An acidic protein surface with exposed hydrophobic patches poses a double problem: a binder must pay for stripping water from carboxylates while fitting the nonpolar side chains between them. The site considered here, on the type II toxin-antitoxin system HicB family antitoxin of Rossellomorea marisflavi, is such a surface, formed by strands and a neighbouring helix. The binder is an antibody Fv.

Target sequence: MSSVIYKYYAVIEEEQEEDGSSAFIVSFPDLDNVFTDGDTLEEAVKHAWEVLVSMLWICEEDGTPFSPPSPVSTLKDRLKEGDSLVLIEVDTDKDGLE

Starting design: VH: QVQLQQSGAELVRAGSSVKMSCKASGYTRSRDYNNWVKQRPGQGLEWIGYIYPRDGDTSYNEKFKGKTTLTVDRSSSTAYMQLRSLTSEDAAVYFCARDPSRFYIFPSITIASWGQGTTLTVSS VL: DIQMTQTTSSLSASLGDRVTISCRASQDKLVFVNWYQQKPDGTVKLLIYYRRSSESGVPSRFSGSGSGTDYSLTISNLEHEDIATYFCQQTRNLPPTFGGGTKLEIK

Predicted structure:
């Protein structure tokens, strides 16, 4: 049984909703079609893990190519002030959709 | 859990326009995509497009470009769809729908929450 | 566009039966396949997403499956509330497209 481990950085941006509550918006610099969010930073990180493992498992299942992860050094210059950069690690064999 | 309340049934003359609304209540967010779906008997369900309330981004099914305009009022949590140049082909039930899922893998669209539908009748 | 075909437009079964509603795609190896239930009053509900995942609150007697170009929704132990029309949807590519629906009646 071979495990496939992927490590991608997520960018998490904090924003205010109309009612004054916080929202944490998640994007992946290397996967420009993958997004999520959370009501807290902790929740946003959990959702980032879930969407990443799901996306990559689907790509493996249907044969869709995807970009390899970028080194952190190339990503830091792309961050806006206040953004968080979080490394997300997933195992599609262990934690995929099926 | 989000609830979607659509505006009432419409009877409108061919050649004119109609604008229908969809108000979200309960848990509502600028980050939930608003979708619209058309249902005619015998043609099943057709996706019209979506609007993203956070930045106003839209995507339209090519079949409905030029026919439809999607807008949103974030402060009232209300999405709108305008249909123009109405013909008998536009007579249908129109659903608004939101994906309250917190993760998106574009261009995939999964619709968990549906409004009750707005029936449009077009008179000659 | 990816086409989704439900060749069975209506289907009758008895309470307690197990039924399978089929959907064929014009492309194979789809994961982005969802199933929706439309009750006679017109209300629509998501049952299954991403081929096999159950939406919250959906009874376990509903299940999805598929491989190749063939996808199905199975309803075990039919109940009267299962009277509805069932639609498959691909959402791999824009525009997402729906099957024509299968109307389930209970005799």
């Amino acid at each position: 049984m071979s495990s496939v481990i992927y490590k991608y950085y997520a960018v998490i941006e904090e924003e205010q909703e109309e009612d004054g509550s916080s929202a944490f918006i998640v994007s992946f610099p290397d996967l420009d079609n993958v997004f999520t969010d959370g009501d807290t930073l902790e929740e946003a990180v959990k959702h980032a893990w879930e969407v990443l493992v799901s996306m990559l498992w689907i790509c493996e299942e249907d044969g869709t190519p995807f970009s390899p992860p970028s080194p952190v050094s190339t990503l830091k210059d792309r961050l806006k002030e206040g953004d968080s950069l979080v490394l997300i690690e997933v195992d599609t064999d262990k934690d995929g959709l099926e | 859990q989000v609830q979607l309340q659509q505006s009432g049934a419409e009877l409108v003359r061919a050649g004119s326009s109609v604008k229908m609304s969809c108000k979200a209540s309960g848990y509502t967010r600028s980050r939930d995509y608003n979708n619209w779906v058309k249902q005619r008997p015998g043609q099943g369900l057709e996706w019209i497009g979506y609007i993203y309330p956070r930045d106003g981004d839209t995507s339209y099914n090519e079949k409905f470009k030029g026919k439809t305009t999607l807008t949103v009022d974030r402060s009232s949590s209300t999405a709108y769809m305008q249909l123009r140049s109405l013909t008998s082909e536009d007579a249908a039930v129109y659903f608004c729908a939101r994906d309250p899922s917190r993760f998106y893998i574009f261009p995939s669209i999964t619709i968990a929450s549906w409004g009750q539908g707005t029936t449009l009748t077009v008179s000659s | 566009d990816i086409q989704m075909t439900q060749t069975t437009s209506s289907l009758s079964a008895s309470l307690g039966d197990r039924v399978t509603i089929s959907c064929r795609a014009s492309q194979d190896k789809l994961v982005f396949v969802n199933w929706y239930q439309q009750k006679p009053d017109g209300t629509v509900k998501l049952l299954i997403y991403y081929r096999r995942s159950s939406e919250s609150g959906v009874p376990s007697r509903f299940s999805g499956s598929g491989s190749g170009t063939d996808y199905s929704l199975t309803i075990s132990n039919l109940e009267h509330e299962d009277i509805a029309t069932y639609f498959c949807q691909q959402t791999r590519n824009l525009p997402p497209t729906f099957g024509g629906g299968t109307k389930l009646e209970i005799k």

Binder residues carry the prefix H: (heavy chain) or L: (light chain), target residues have none, and numbering is sequential along each chain. All structures and binding outcomes below are computational estimates, and none has been measured. Each round makes one or more swaps in the running best, initially the starting design.

## Round 1: L:R51A

L:R51, in CDR-L2, forms a salt bridge with E61 on the target helix. The predicted effect of L:R51A on binding is unfavorable. The variant cannot be placed on the target with confidence, so its contacts are unknown, but losing the charge that pairs with E61 is a plausible cause.

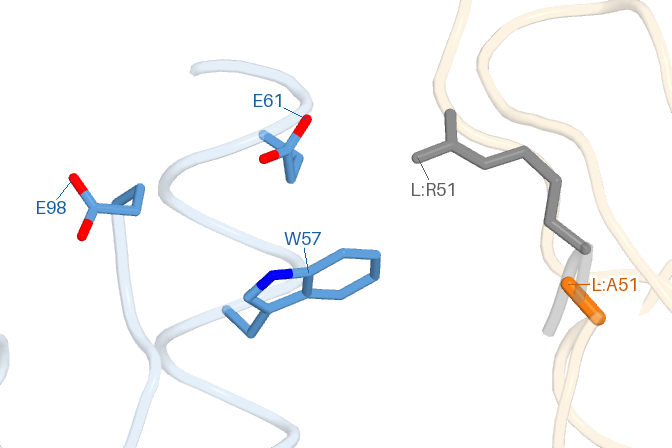
L:R51A near W57, E61 and E98, with the old side chain gray, the new one orange and target residues blue. The close-ups each come from a single predicted structure, whose polar contacts are dashed; the description keeps to bonds found in a majority of the models.

## Round 2: L:V31F

L:V31, in CDR-L1, rests against W57, I58 and E61. With L:V31F, the binder is predicted to underperform the running best. Phenylalanine reaches the same residues, but the bridge from L:R51 to E61 disappears, as does the contact of H:R54 with I25. The ring may be too bulky to share this space with the neighbouring ion pair.

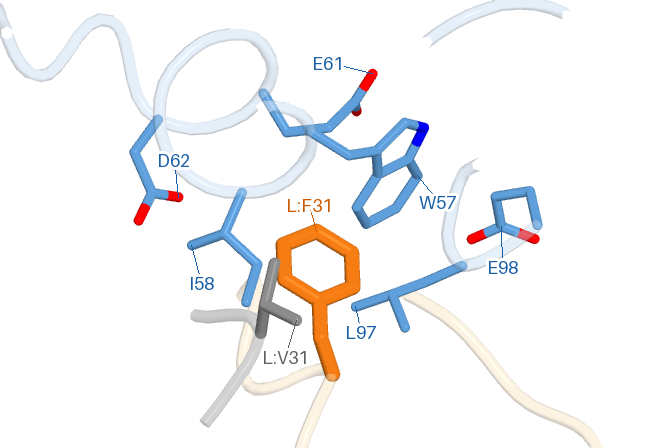
L:V31F with target residues W57, I58, E61 and D62.

## Round 3: H:I105S and H:F106L

In CDR-H3, H:I105 lies against V51, S54 and M55, while H:F106 contacts N33 and F35 and hydrogen-bonds to N33 through its backbone. Carrying H:I105S and H:F106L, the design is expected to be a weaker binder than the running best.

The binder shifts on the target. Serine bonds to the N33 backbone, leucine only grazes M55, and H:Y104 loses its backbone hydrogen bond to F35. Hydrophobic bulk here probably holds the loop in register, although the two swaps cannot be judged separately.

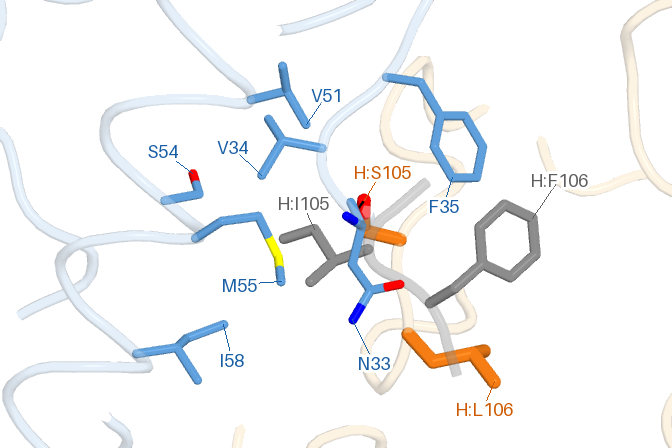
H:I105S and H:F106L with N33, F35, V51, S54 and M55.

## Round 4: H:R102P and L:K29H

H:R102, in CDR-H3, touches D37 and H47 and makes a backbone hydrogen bond to T36; L:K29, in CDR-L1, only brushes E61 and D62. Following H:R102P and L:K29H, the target is predicted to be bound better, and this variant becomes the running best.

Proline keeps the T36 bond and the H47 contact but leaves D37, and histidine remains marginal beside D62. These contacts do not explain the gain. Proline may stiffen the loop in a useful shape, but neither swap is tested alone.

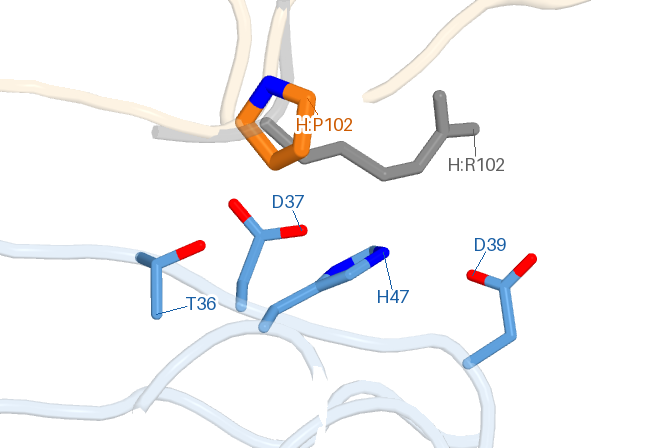
H:R102P with T36, D37, D39 and H47.

## Round 5: H:F103Y and L:Y50W

H:F103, in CDR-H3, sits against H47, E50 and V51, and L:Y50, in CDR-L2, against I58. With the running best as the baseline, H:F103Y and L:Y50W together raise predicted affinity, and both are carried forward.

Tyrosine preserves the packing and adds a hydrogen bond to E50, while tryptophan covers S54 as well as I58. Each extends an existing contact with the helix, so either or both could account for the gain.

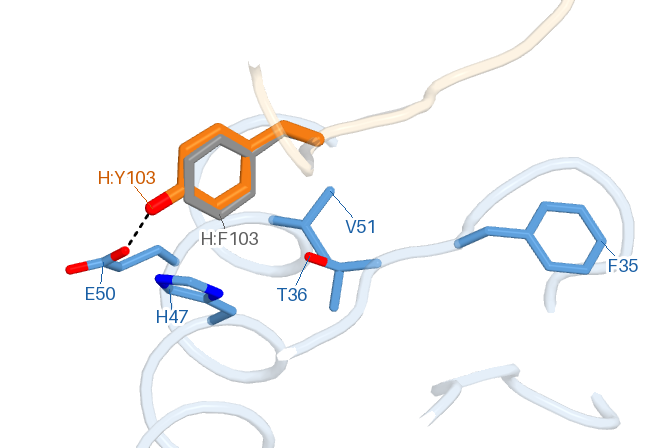
H:F103Y with F35, H47, E50 and V51.

## Round 6: H:S101L

H:S101, in CDR-H3, has no persistent contact with the target. For binding, H:S101L is predicted to be harmful. Leucine finds no lasting partner either, and H:R29 gains a salt bridge with D39, so the contacts leave the decline unexplained. The loop's own conformation may favor a small or polar residue.

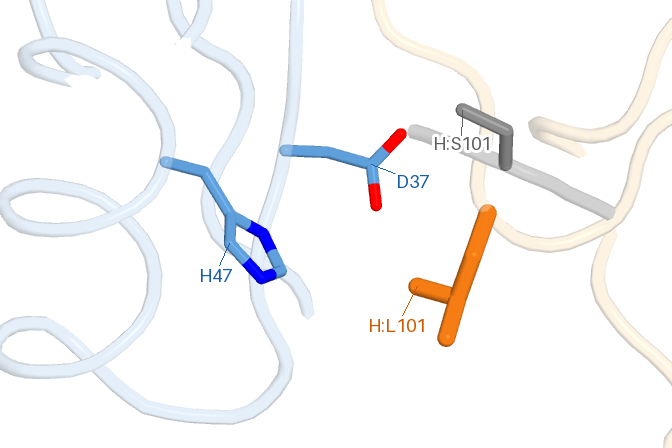
H:S101L near D37 and H47.

## Round 7: H:Y104K

H:Y104, in CDR-H3, lies against F35 and pairs with it backbone to backbone. The computed effect of H:Y104K is favorable, making this the new running best.

Lysine retains both interactions and adds a salt bridge with D37. It probably suits the position because its methylene chain can lie along F35 while its amine reaches the carboxylate.

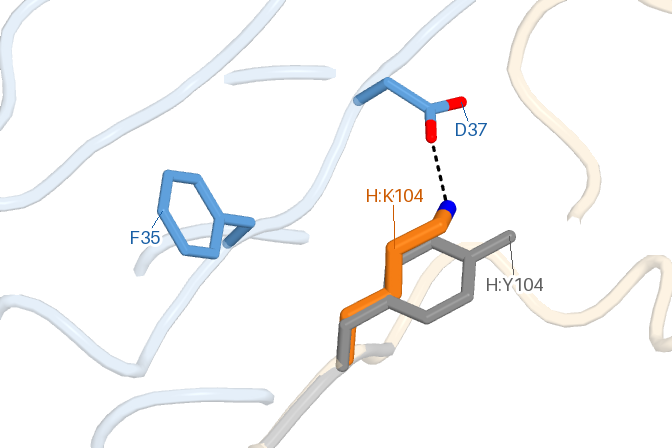
H:Y104K with F35 and D37.

## Round 8: H:S101L and L:V31P

H:S101 still lacks a regular partner, and L:V31 still meets W57, I58 and E61. With H:S101L and L:V31P, the binder underperforms the running best in the prediction.

Leucine again makes no stable contact, and proline reaches only I58. H:K104 loses its bridge to D37, L:W50 leaves I58, and H:R54 leaves I25. Reduced coverage of the helix may contribute, but the leucine was already unfavorable alone, so the cost of proline is uncertain.

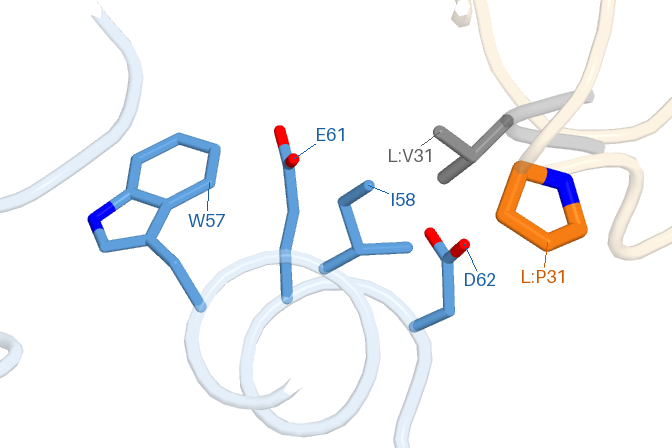
L:V31P with W57, I58, E61 and D62.

## Round 9: H:P102R and L:V31P

H:P102 bonds to T36 and touches H47, while L:V31 contacts W57, I58 and E61. Carrying H:P102R and L:V31P, the design is expected to bind far more weakly than the running best.

Arginine keeps the contacts at H:102, but the light-chain proline scarcely reaches I58. Although H:S101 gains a hydrogen bond to D37, the H:K104 bridge to it is lost, along with the contacts of H:Y103 with H47 and H:R54 with I25. The pair appears to loosen the fit on both helix and strands.

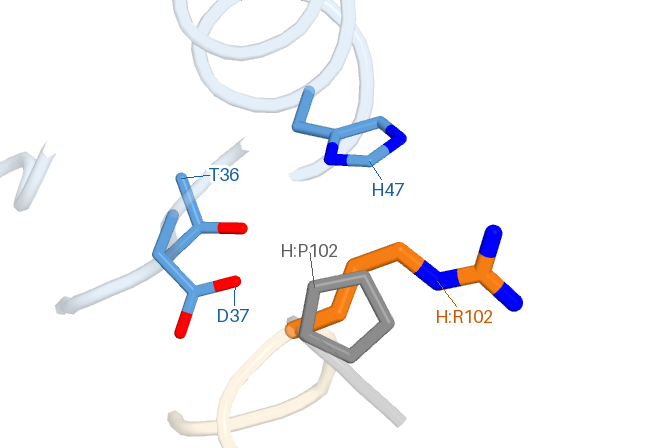
H:P102R with T36, D37 and H47.

## Round 10: H:F106W and L:H29K

H:F106 lies against N33 and F35, and L:H29 makes glancing contact with D62. Following H:F106W and L:H29K, the target is predicted to be bound much worse than by the running best.

Tryptophan keeps the hydrogen bonds and contact with N33 but loses F35, and lysine forms no salt bridge with D62. H:K104 also parts from D37, and H:I105 from S54. The larger ring may displace its loop neighbours, though a contribution from the lysine cannot be excluded.

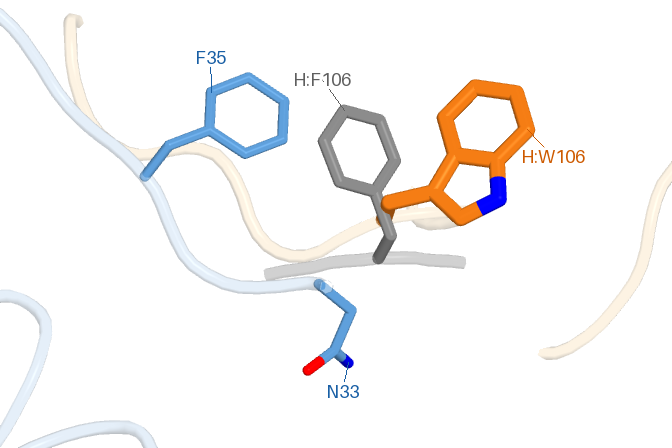
H:F106W with N33 and F35.

## Round 11: H:S101L and H:F106W

H:S101 has no consistent target contact, whereas H:F106 engages N33 and F35. Relative to the running best, H:S101L with H:F106W sharply lowers predicted affinity.

Leucine remains unengaged, and this time tryptophan preserves all of phenylalanine's contacts. Yet the bridge from H:K104 to D37 again breaks. Extra bulk in CDR-H3 may disturb the lysine's placement even when the swapped residue itself seems to fit.

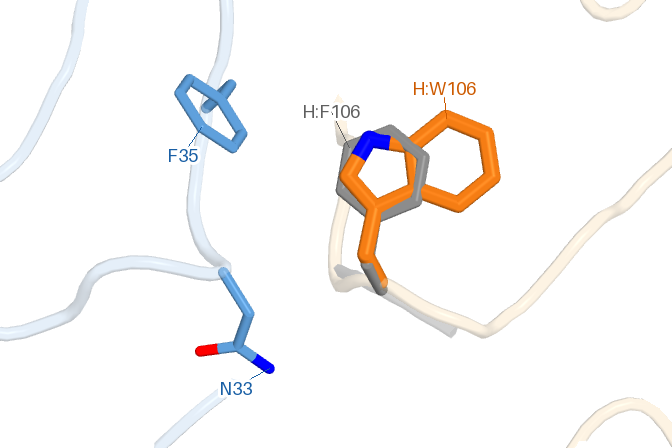
H:F106W beside target residues N33 and F35.

## Round 12: H:P102R and H:F106W

H:P102 meets T36 and H47, and H:F106 meets N33 and F35. For binding to the target, combining H:P102R with H:F106W is computed to be harmful.

Arginine now forms salt bridges with D37 and D39, and H:R54 gains one with E17. However, tryptophan loses F35, H:K104 loses D37, H:R54 leaves I25, and H:S30 loses its backbone bond to E17. The new ion pairs apparently do not compensate for these losses.

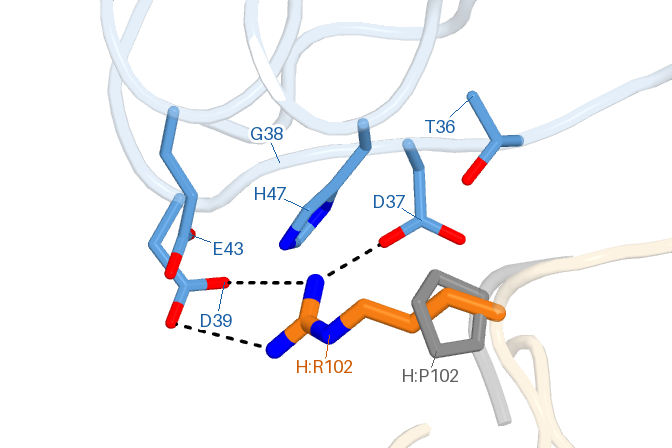
H:P102R with T36, D37, D39 and H47.

## Round 13: H:K104F

H:K104 engages F35 through its backbone and side chain and forms a salt bridge with D37. The modelled effect of H:K104F on binding is unfavorable.

Phenylalanine keeps both interactions with F35 and loses only the bridge. Since lysine is preferred to both tyrosine and phenylalanine, positive charge is the likeliest source of its advantage.

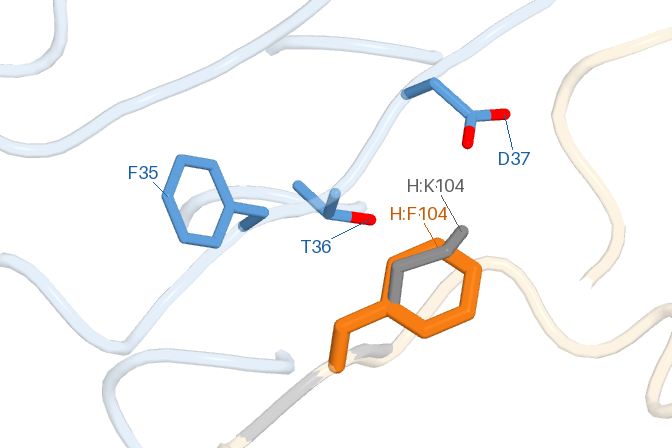
H:K104F with F35, T36 and D37.

## Round 14: L:F32V

L:F32, in CDR-L1, rests on I58. With L:F32V, the binder is predicted to fall short of the running best.

Valine still touches I58, and L:R52 and L:R92 gain packing with E98 and D62, respectively. Across the interface, however, the H:K104 bridge and the backbone bond from H:S30 to E17 are lost. The smaller side chain may bury less of I58 and let the Fv settle differently.

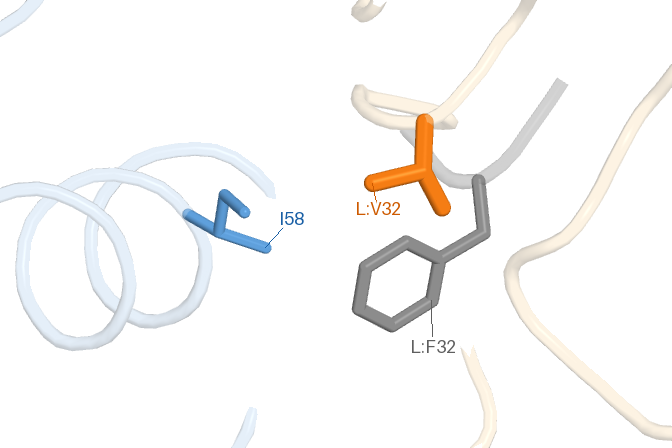
L:F32V with I58.

## Round 15: H:R31Y and H:R54S

H:R31, in CDR-H1, forms salt bridges with E17, D37 and D39 and lies across A23 and I25. H:R54, in CDR-H2, pairs with E15 and also touches I25. Carrying H:R31Y and H:R54S, the design is predicted to be a far weaker binder than the running best.

No reliable bound arrangement emerges. Removing both positive charges probably leaves the acidic strands without their main partners, although each arginine's share is unknown.

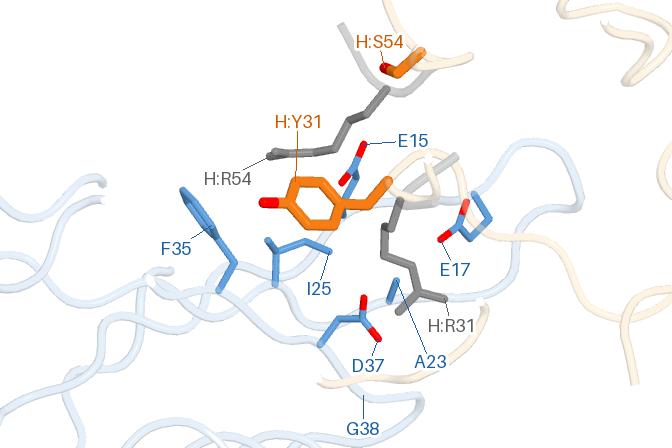
H:R31Y and H:R54S with E15, E17, A23, I25 and D37.

## Round 16: H:T28S

H:T28, in CDR-H1, makes no sustained contact with the target. Following H:T28S, the target is expected to be bound about as well as before, and the running best stands. Serine is equally unengaged, so the missing methyl group presumably matters little.

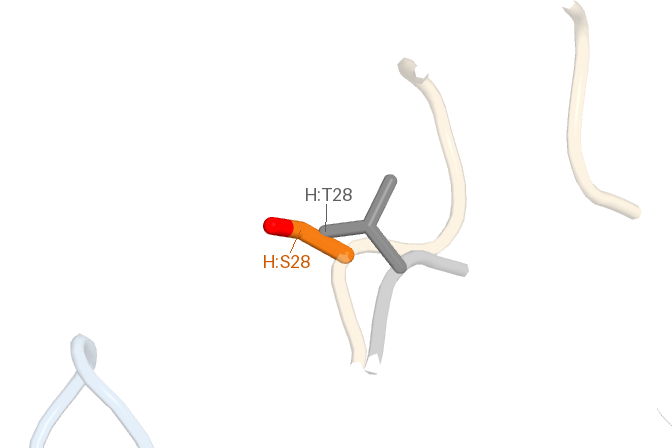
H:T28S, with no target residue close enough to be drawn.

## Round 17: H:Y27N and H:S30T

In CDR-H1, H:Y27 hydrogen-bonds to D39, and H:S30 bonds to E17 through both backbone and side chain. Together, H:Y27N and H:S30T keep predicted affinity near baseline, and neither is adopted.

Threonine preserves the bonds to E17, while asparagine loses D39. The tyrosine's bond may be dispensable, unless the two swaps offset each other.

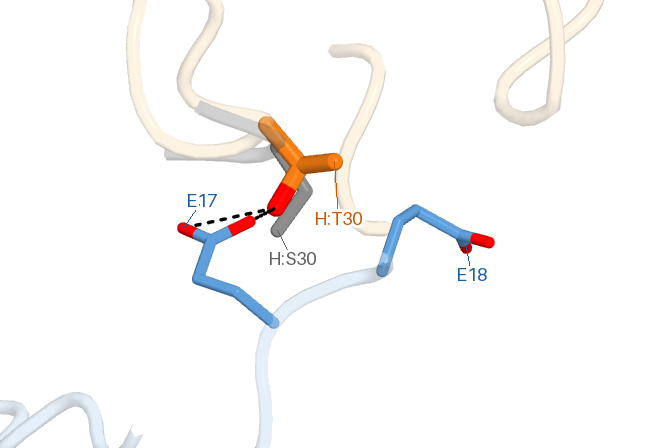
H:S30T with E17 and E18.

## The resulting interface

The best design overall is that of round 7, carrying H:R102P, H:F103Y, H:Y104K, L:K29H and L:Y50W. It has a confidently modelled interface and is predicted to bind far better than the starting design.

Final design: VH: QVQLQQSGAELVRAGSSVKMSCKASGYTRSRDYNNWVKQRPGQGLEWIGYIYPRDGDTSYNEKFKGKTTLTVDRSSSTAYMQLRSLTSEDAAVYFCARDPSPYKIFPSITIASWGQGTTLTVSS VL: DIQMTQTTSSLSASLGDRVTISCRASQDHLVFVNWYQQKPDGTVKLLIYWRRSSESGVPSRFSGSGSGTDYSLTISNLEHEDIATYFCQQTRNLPPTFGGGTKLEIK

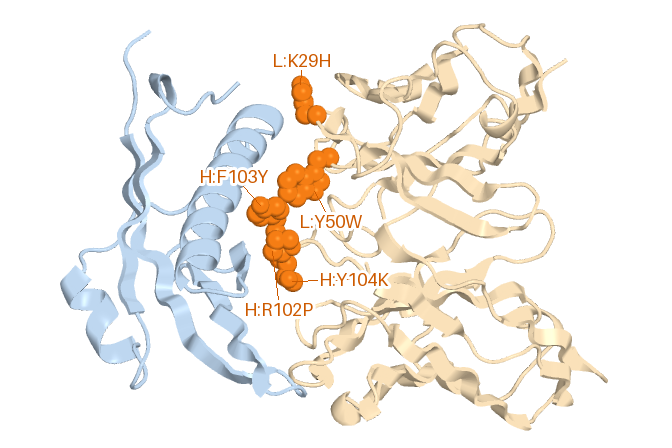
The final complex, with the target pale blue, the binder pale orange and side chains that differ from the start as orange spheres.

The predictions favor positive charges placed against particular carboxylates: the arginine pair H:R31 and H:R54 over the acidic strands, lysine at H:104 for D37, and L:R51 for E61. The H:104 bridge appears especially sensitive, vanishing in many variants predicted to bind worse. Charge added nearby, as at H:102, does not appear to substitute for it.

Between these charges, the predictions favor CDR-H3 backbone bonds to N33, F35 and T36, with proline at H:102, isoleucine at H:105 and phenylalanine at H:106. The helix is best matched by tyrosine at H:103, which can bond to E50, and by L:V31, L:F32 and L:W50 around I58. Several of these preferences rest on paired swaps alone.

The changes to avoid, on the same computed evidence, are removing the anchoring charges, placing leucine at H:101, shrinking L:F32, and replacing L:V31 with phenylalanine or proline; tryptophan at H:106 also fares poorly in every combination tried. The most room for variation appears to lie at H:27, H:28 and H:30, where small polar residues are tolerated.